# Designing a minibinder against carotenoid dehydrogenase

Target, carotenoid dehydrogenase: MLEWLDKYQGIIFDLDGTLIDSMPHHLDTWKTTADKFGFPYERVWLHSLGGMPGDKIVDLINERYQLALIPSVVSEFRMTVFNNLSSRGGLIECTNKVLEHFFGKKKLAVGTGSPRASAIQQLQIMGIYPKFDSIVTANDVDKHKPNPDTFLLAAKQINVEPTLCVVFEDTELGKLAAHNAQMDCIMLQGETLRFYPCN

Starting binder: MKKLEISAEEFKKVMSMPDDERQETMEKLLAKAKDKDDAAEALMKALEEAKPDMSPLAYKNAFGQILAFGIIVESR

Structure prediction before any mutation:
């Protein structure tokens, strides 16, 4: 069944919630951050912002609650909490199966909204860092998801036309980013996958 | 042991189902198959037989749903 991905020349994975079950851990660090800086914790709303850089999320928190938090200060605190967690999640089985199957056979990339240092550390801890031909992070682009920039740069770095790539994602912002890049998207939703063609 | 057979008409009905119902129906079809390769062959044969009656987008979507299901099955 996995050989049916042979229609694509490049496979691009999101990191958090797609390769690594880290989204609950990220959301928990927002709880700690909300307690520290005194803003309401709305887990469902914060989950919907998955794929967005932390400082942009703070901009939205300021707008939503009429606050003047300093985005870099809040975002750095949250990343410190996340980076000090004893566990940041394990490998997600279905996407790891795809990765293992095509390693050495296809062009493979990561496209994440996470900072480079955190992304590389997570991939190294999980033992999958060497499997990727390209790793594009928040540090590598000016415009972040739902803009296509992350996935377009990943496709460029693996030398594959965007229309011959498929993106694995777990967020609406990530799906929009893939479609804005002219890429089909396979979205992880709980224990299932759903295919979303770009057109 | 007989091979799983899925008609183009049955396939089109399955692909038009809501996501939860389609997933459950595809699990039932897998359970009737000899093995996952038999299920894969039956689903792809049905898709190709239905192809003349499908728009390019509908074909691509149906192929993608079979692919997404196949990834979950392979991960078990």
């Amino acid at each position: 069944m996995l050989e049916w991905l042979d229609k694509y020349q490049g496979i691009i994975f999101d990191l958090d919630g797609t390769l690594i079950d880290s989204m609950p851990h990220h959301l928990d660090t927002w709880k700690t951050t909300a307690d520290k800086f005194g803003f309401p914790y709305e887990r469902v709303w914060l989950h919907s912002l998955g794929g967005m850089p932390g400082d942009k999320i703070v901009d939205l928190i300021n707008e939503r609650y009429q606050l003047a938090l300093i985005p870099s200060v809040v975002s750095e605190f949250r990343m410190t909490v996340f980076n000090n967690l004893s566990s940041r999640g394990g490998l997600i089985e279905c996407t790891n199966k795809v990765l293992e199957h095509f390693f050495g056979k296809k062009k493979l990339a990561v496209g994440t909204g996470s900072p480079r240092a955190s992304a590389i550390q997570q991939l190294q801890i999980m033992g999958i860092y060497p499997k990727f031909d390209s790793i594009v992070t928040a540090n590598d682009v000016d415009k972040h998801k739902p803009n296509p920039d992350t996935f377009l740069l990943a496709a460029k770095q693996i030398n594959v036309e965007p229309t011959l790539c498929v993106v694995f994602e777990d967020t609406e912002l990530g799906k929009l980013a893939a479609h804005n890049a002219q890429m089909d998207c396979i979205m992880l939703q709980g224990e299932t996958l759903r295919f979303y063609p770009c057109n | 042991m007989k091979k799983l057979e899925i008609s183009a008409e049955e396939f089109k009905k399955v692909m038009s189902m809501p996501d939860d119902e389609r997933q459950e129906t595809m699990e039932k079809l897998l359970a009737k198959a000899k093995d996952k390769d038999d299920a894969a062959e039956a689903l792809m044969k049905a898709l190709e037989e239905a192809k003349p009656d499908m728009s390019p987008l509908a074909y691509k979507n149906a192929f993608g749903q079979i692919l997404a299901f196949g990834i979950i099955v392979e991960s078990r």

All structures and binding outcomes here are computed predictions, not experimental measurements.

## 1. I72->P

Problem: What happens when I72->P puts a proline into the binder's fourth helix?

Solution: The design underperforms the parent sequence, here the starting binder, by a wide margin in silico. I72 rests against target C94, T192 and L193, whereas the proline variant cannot be placed reliably on the target. Proline lacks the amide hydrogen a helix relies on, so it probably distorts the backbone while also removing hydrophobic contact. I72 stays.

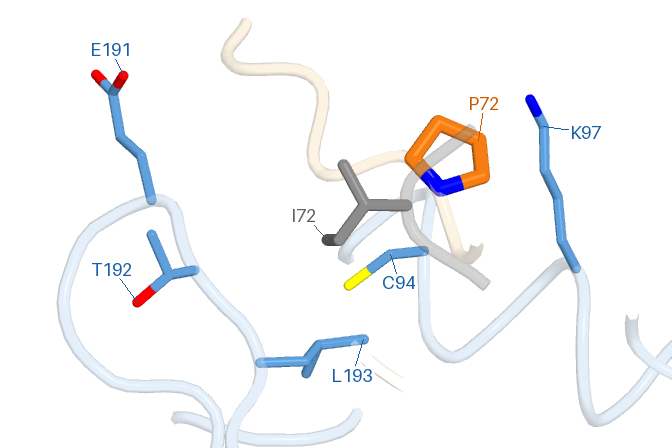
I72->P beside target C94, T192 and L193, with the old side chain gray, the new one orange and target residues blue. The close-ups each come from a single predicted structure, whose polar contacts are dashed; some don't hold up in repeat predictions, and the text doesn't count them.

## 2. D19->F

Problem: How does trading a charge for a ring, D19->F in helix 2, affect the binder?

Solution: This design outperforms the parent sequence in silico and takes its place. D19 touches target R194 and forms a salt bridge with it. F19 gives up the bridge, keeps the contact and also reaches target T192. A ring lying along arginine and threonine may be worth more than an ion pair that competes with water.

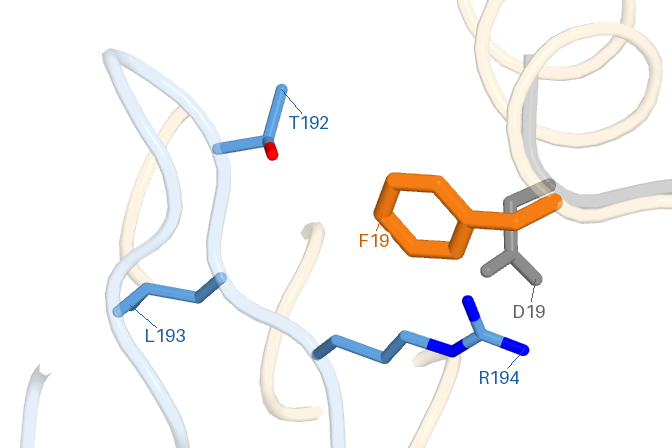
D19->F with target T192, L193 and R194.

## 3. K60->V/N61->Y

Problem: What follows from changing two neighbours in helix 4, K60->V/N61->Y?

Solution: In silico, the pair heavily underperforms the parent sequence and is dropped. Binder K60 forms a salt bridge with target D184 and lies against F195 and P197, which binder N61 only grazes. The variant has no dependable binding mode. Valine offers neither lysine's charge nor its reach, but the bulky tyrosine could also be responsible.

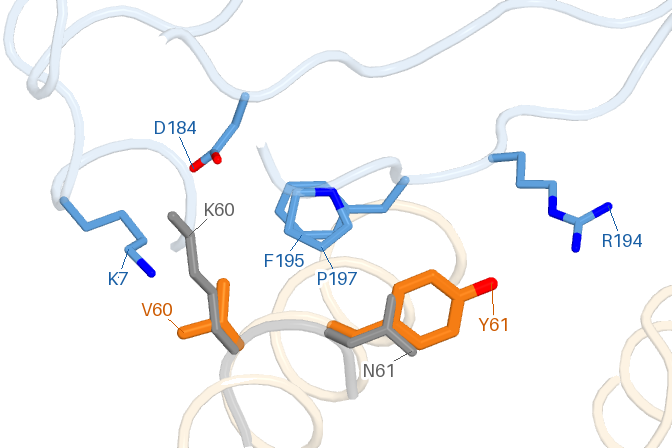
K60->V/N61->Y laid onto the parent's pose, with target D184, F195 and P197.

## 4. D38->E

Problem: Does lengthening an acidic side chain in helix 3, D38->E, matter?

Solution: The design performs about level with the parent sequence in silico, and D38 is retained. Neither residue keeps a steady hold on the target, and the charge is unchanged. Binder L57 loses its contact with target P197 at no evident cost.

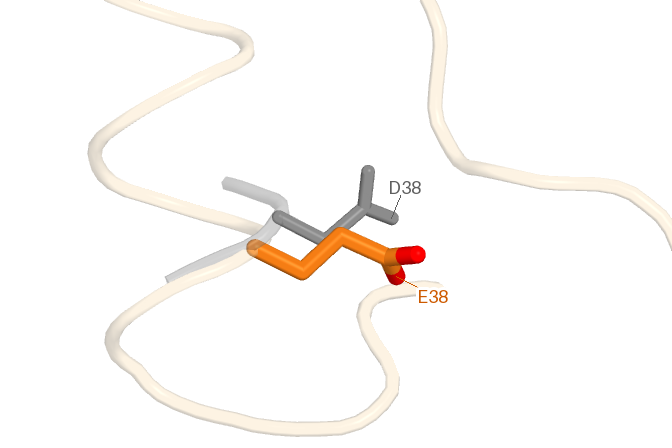
D38->E, with no target residue near enough to draw.

## 5. N61->L/A68->Y

Problem: How does helix 4 respond to N61->L/A68->Y?

Solution: The result underperforms the parent sequence severely in silico, so neither change is kept. Binder N61 only brushes target F195 and P197, while the small A68 sits directly against target L193. No convincing complex emerges for the variant. Tyrosine plausibly overfills a space suited to a methyl group, though the leucine's effect cannot be separated out.

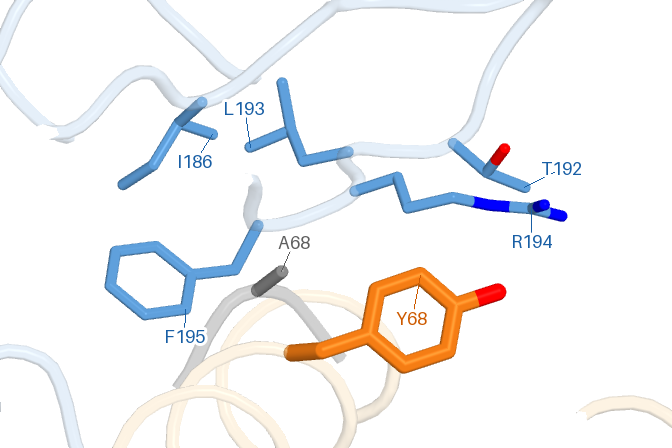
A68->Y among target I186, L193, R194 and F195.

## 6. K36->T/L57->Y/S75->I

Problem: What does K36->T/L57->Y/S75->I, spanning helices 3 and 4, do?

Solution: It underperforms in silico, and the parent sequence stands. Binder position 36 still scarcely meets target M1, and Y57 covers target P197 and N199 as leucine does. I75 keeps serine's contact with target C94 and adds K97. Elsewhere, binder K60 loses target F195 and binder I71 loses target C94. The larger side chains may nudge helix 4 out of its seat, but no single change can be blamed.

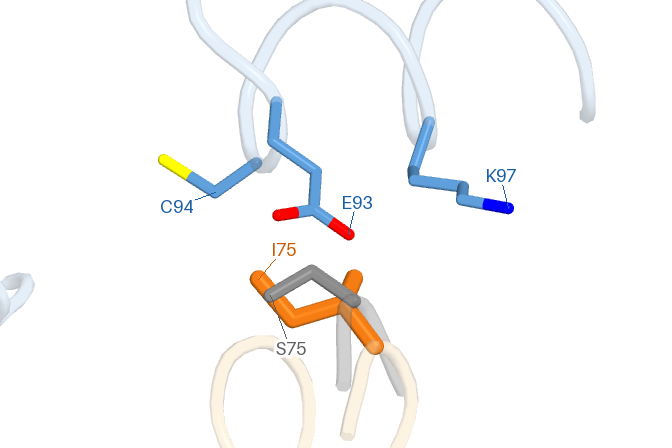
S75->I with target E93, C94 and K97.

## 7. K32->E/A40->F/F63->W

Problem: Where does K32->E/A40->F/F63->W, with a change in each of helices 2, 3 and 4, lead?

Solution: The design greatly outperforms the parent sequence in silico, and all three changes carry forward. Binder F63 meets target W4 and K7; the broader W63 extends to target Y8 and F195 too. F40 keeps alanine's contact with target M1 but loses W4, and binder E74 loses target L2. Position 32 has no lasting target contact either way. Tryptophan's reach across an aromatic patch is the likeliest explanation, although this design does not isolate it.

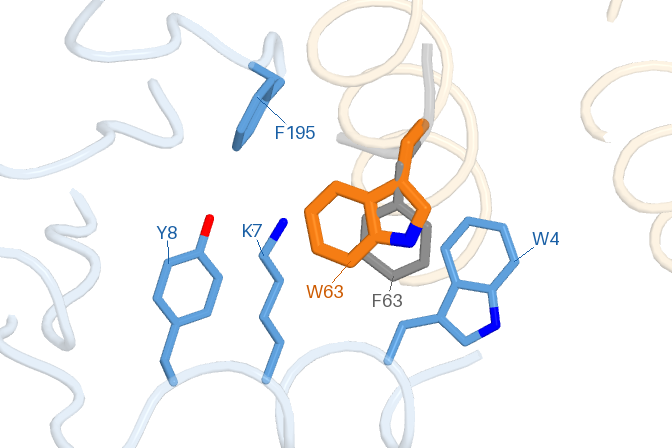
F63->W with target W4, K7, Y8 and F195.

## 8. M44->V/A68->F

Problem: What if M44->V/A68->F shrinks a side chain in helix 3 and enlarges one in helix 4?

Solution: By a large margin, the design underperforms the parent sequence in silico and is discarded. Binder M44 leans on target W4, and A68 on target L193 and R194; the variant finds no trustworthy placement. A ring at 68 again suggests crowding, but here too it has a companion change, and valine may fall short of W4.

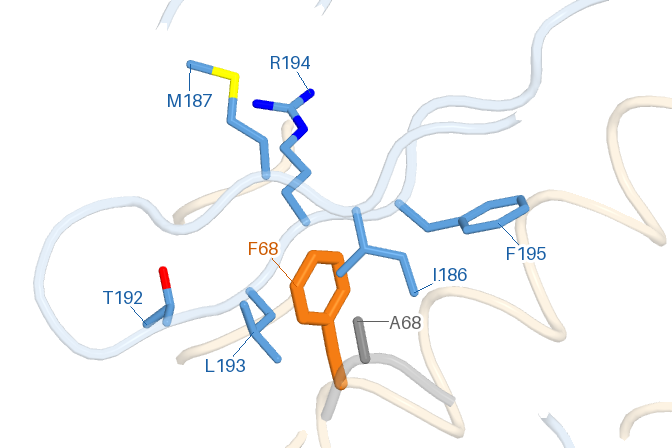
A68->F laid onto the parent's pose, with target I186, L193, R194 and F195.

## 9. I72->E/E74->P

Problem: How does I72->E/E74->P play out near the end of helix 4?

Solution: It drastically underperforms in silico, leaving the parent sequence unchanged. In the parent, I72 covers target C94, T192 and L193, and E74 makes a backbone hydrogen bond to target K97. The variant's position on the target is uncertain. Either change could explain this, since glutamate brings charge to a largely nonpolar contact and proline tends to break helices.

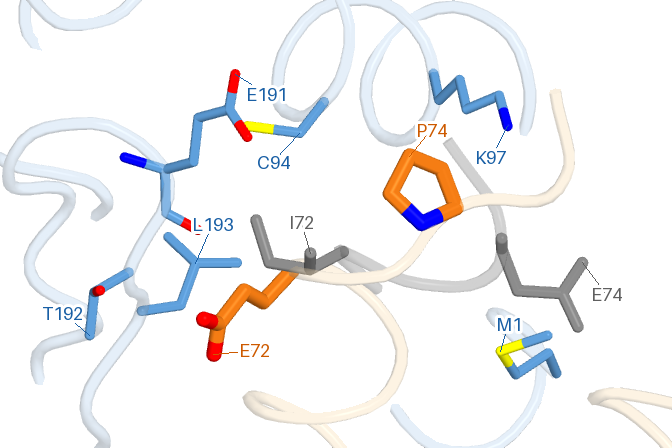
I72->E/E74->P with target C94, K97, T192 and L193.

## 10. W63->F/I72->S

Problem: What is the effect of two smaller side chains in helix 4, W63->F/I72->S?

Solution: This combination underperforms the parent sequence in silico and is set aside. Binder F63 holds target W4 and K7 but lets go of Y8 and F195. S72 merely skims target E191 and L193, where isoleucine sits snugly on C94, T192 and L193. Binder F40 and E74 gain target W4 and M1 respectively, apparently too little to offset the thinner packing at both changed sites.

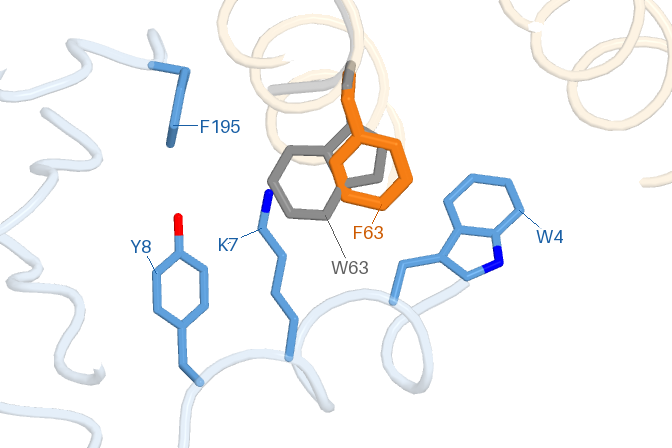
W63->F with target W4, K7, Y8 and F195.

## 11. F11->L

Problem: Does F11->L in helix 1 alter predicted binding?

Solution: The design roughly matches the parent sequence in silico, so F11 remains. Neither side chain consistently touches the target, and leucine preserves the hydrophobic character. Binder I71 loses target C94, suggesting that this contact alone is not decisive.

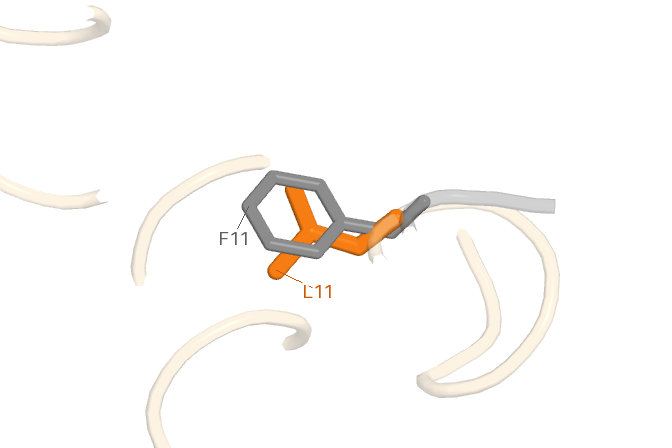
F11->L, with no target residue within drawing distance.

## 12. R22->Y/A39->L

Problem: What comes of R22->Y/A39->L in helices 2 and 3?

Solution: The design outperforms the parent sequence in silico and becomes the new parent. Binder R22 holds a positive charge close to the equally positive target R194, and the neutral Y22 removes that pairing. Neither Y22 nor either residue at 39 makes a steady target contact, but binder Q23 now settles against target T192. Relief of repulsion is a reasonable inference, though L39 might contribute within the binder's own fold.

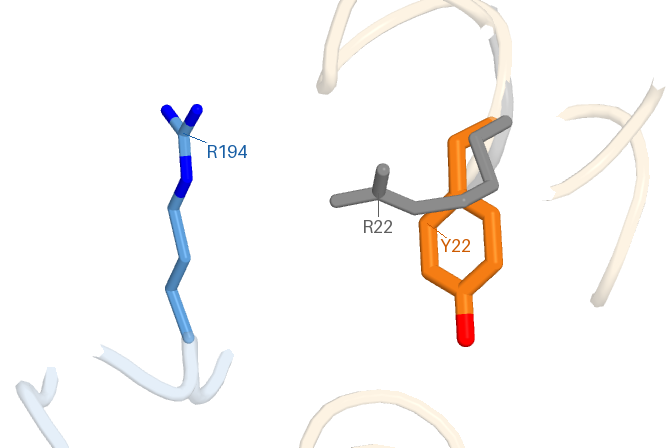
R22->Y with target R194.

## 13. L67->P

Problem: How does the binder fare with L67->P, midway along helix 4?

Solution: In silico it underperforms the parent sequence sharply, and L67 is kept. Leucine spans target W4 and L5, whereas proline reaches only W4. Binder A68 also loses target R194, although Q65 gains a hydrogen bond to the backbone of target L193. So large a penalty probably reflects strain in the main binding helix as well as lost packing.

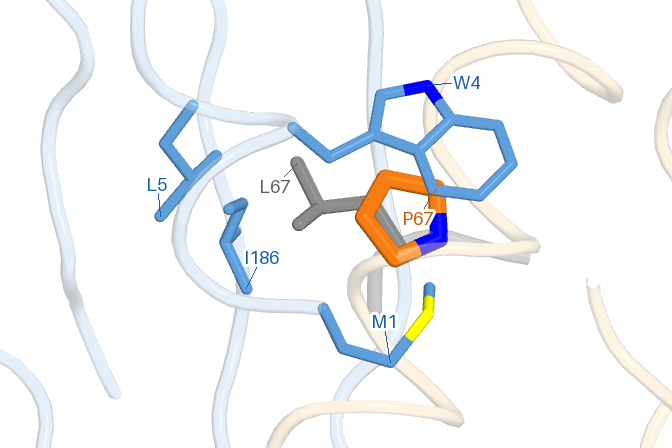
L67->P with target M1, W4, L5 and I186.

## 14. Q65->H

Problem: What does exchanging one polar residue for another, Q65->H in helix 4, bring?

Solution: The design is about on par with the parent sequence in silico and is not adopted. Binder Q65 lies against target F195 and hydrogen-bonds to its backbone, while H65 hardly reaches it. Binder F19 also loses target T192. The contacts do not explain why these losses cost so little.

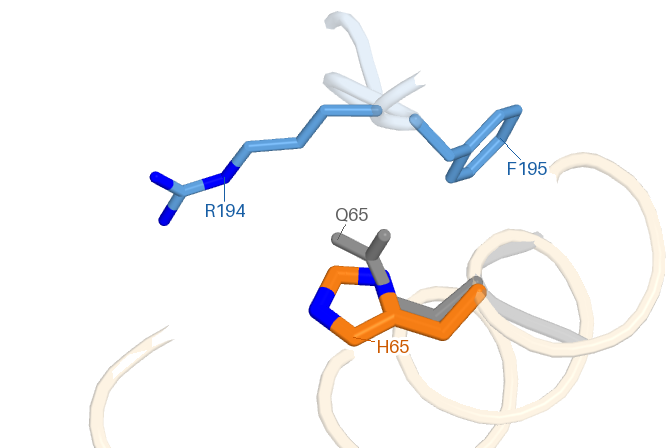
Q65->H with target R194 and F195.

## 15. F40->M/M44->F

Problem: What happens when two helix 3 residues trade places in F40->M/M44->F?

Solution: The swap underperforms the parent sequence in silico and is left behind. Binder position 40 still meets target M1, and 44 still meets target W4. However, binder W63 and I66 both lose W4, and A68 loses target R194. Binder K36, E74 and S75 gain target M1, L2 and E93 respectively. A rigid ring at 44 may keep W4 from its other partners, though M40 could play a part.

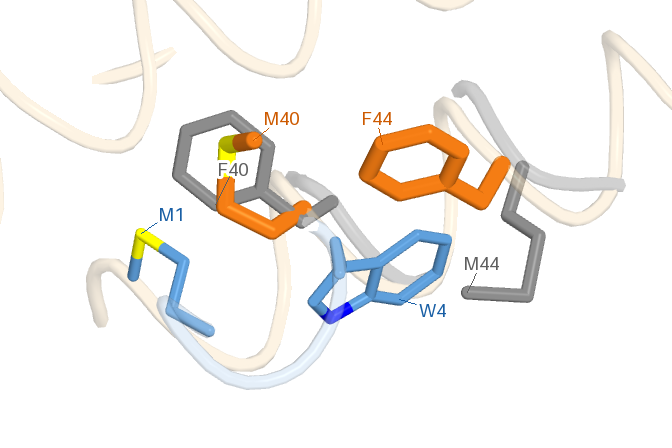
F40->M/M44->F with target M1 and W4.

## 16. W63->F/I72->Y/S75->N

Problem: What results from W63->F/I72->Y/S75->N, all in helix 4?

Solution: The design underperforms by a long way in silico, and the parent sequence is retained. Binder F63 again gives up target Y8 and F195. Y72 keeps target T192 but trades C94 and L193 for E191, and binder I71 also loses C94. N75 keeps C94, hydrogen-bonds to its backbone and adds target E93, while binder F40 and N61 gain target W4 and P197 respectively. These additions seem unable to replace the lost hydrophobic fit, though each change's share is unknown.

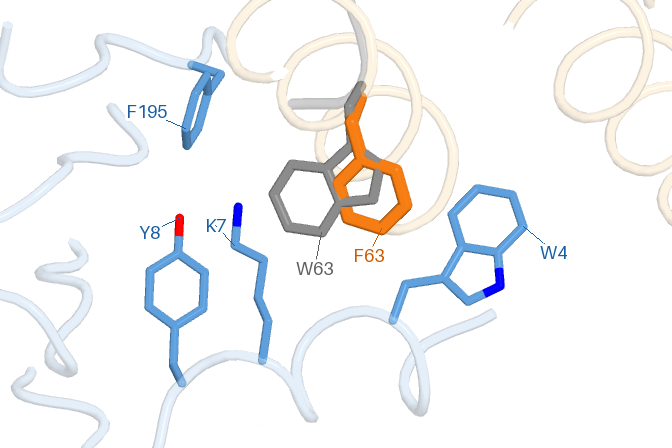
W63->F beside target W4, K7, Y8 and F195.

## What this target wants from a binder

The best binder overall is design 12, which carries D19->F/R22->Y/K32->E/A39->L/A40->F/F63->W. It far outperforms the starting binder in silico, and its interface is predicted with confidence.

Final sequence: MKKLEISAEEFKKVMSMPFDEYQETMEKLLAEAKDKDDLFEALMKALEEAKPDMSPLAYKNAWGQILAFGIIVESR

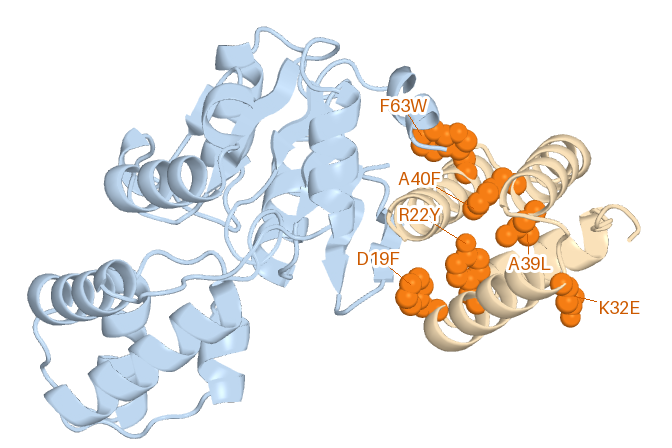
The whole final complex, with the target pale blue, the binder pale orange and side chains that differ from the start as orange spheres.

The predictions favor an unbroken helix 4 with a mostly hydrophobic face. Binder W63 spans target W4, K7, Y8 and F195, while M44, I66 and L67 also gather around target W4. Binder I71 nestles among target L2, C94, V98, F168 and L193, and I72 covers target C94, T192 and L193. The favored pattern is a broad aromatic at 63, aliphatic side chains at 67, 71 and 72, and a small residue at 68, although 66 and 71 are never varied here.

Around that core, the models favor a long positive side chain at binder 60 facing target D184, an aromatic at 19 against target T192 and R194, and no positive charge at 22. In helix 3, they prefer F40 with M44 to the reverse. The changes tried at 11, 38 and 65 make little predicted difference.

The predictions argue against proline in helix 4, rings at 68, and charged, small polar or bulky aromatic replacements for I72. Apart from the prolines at 67 and 72, these cautions rest on designs with several changes, so they remain inferences.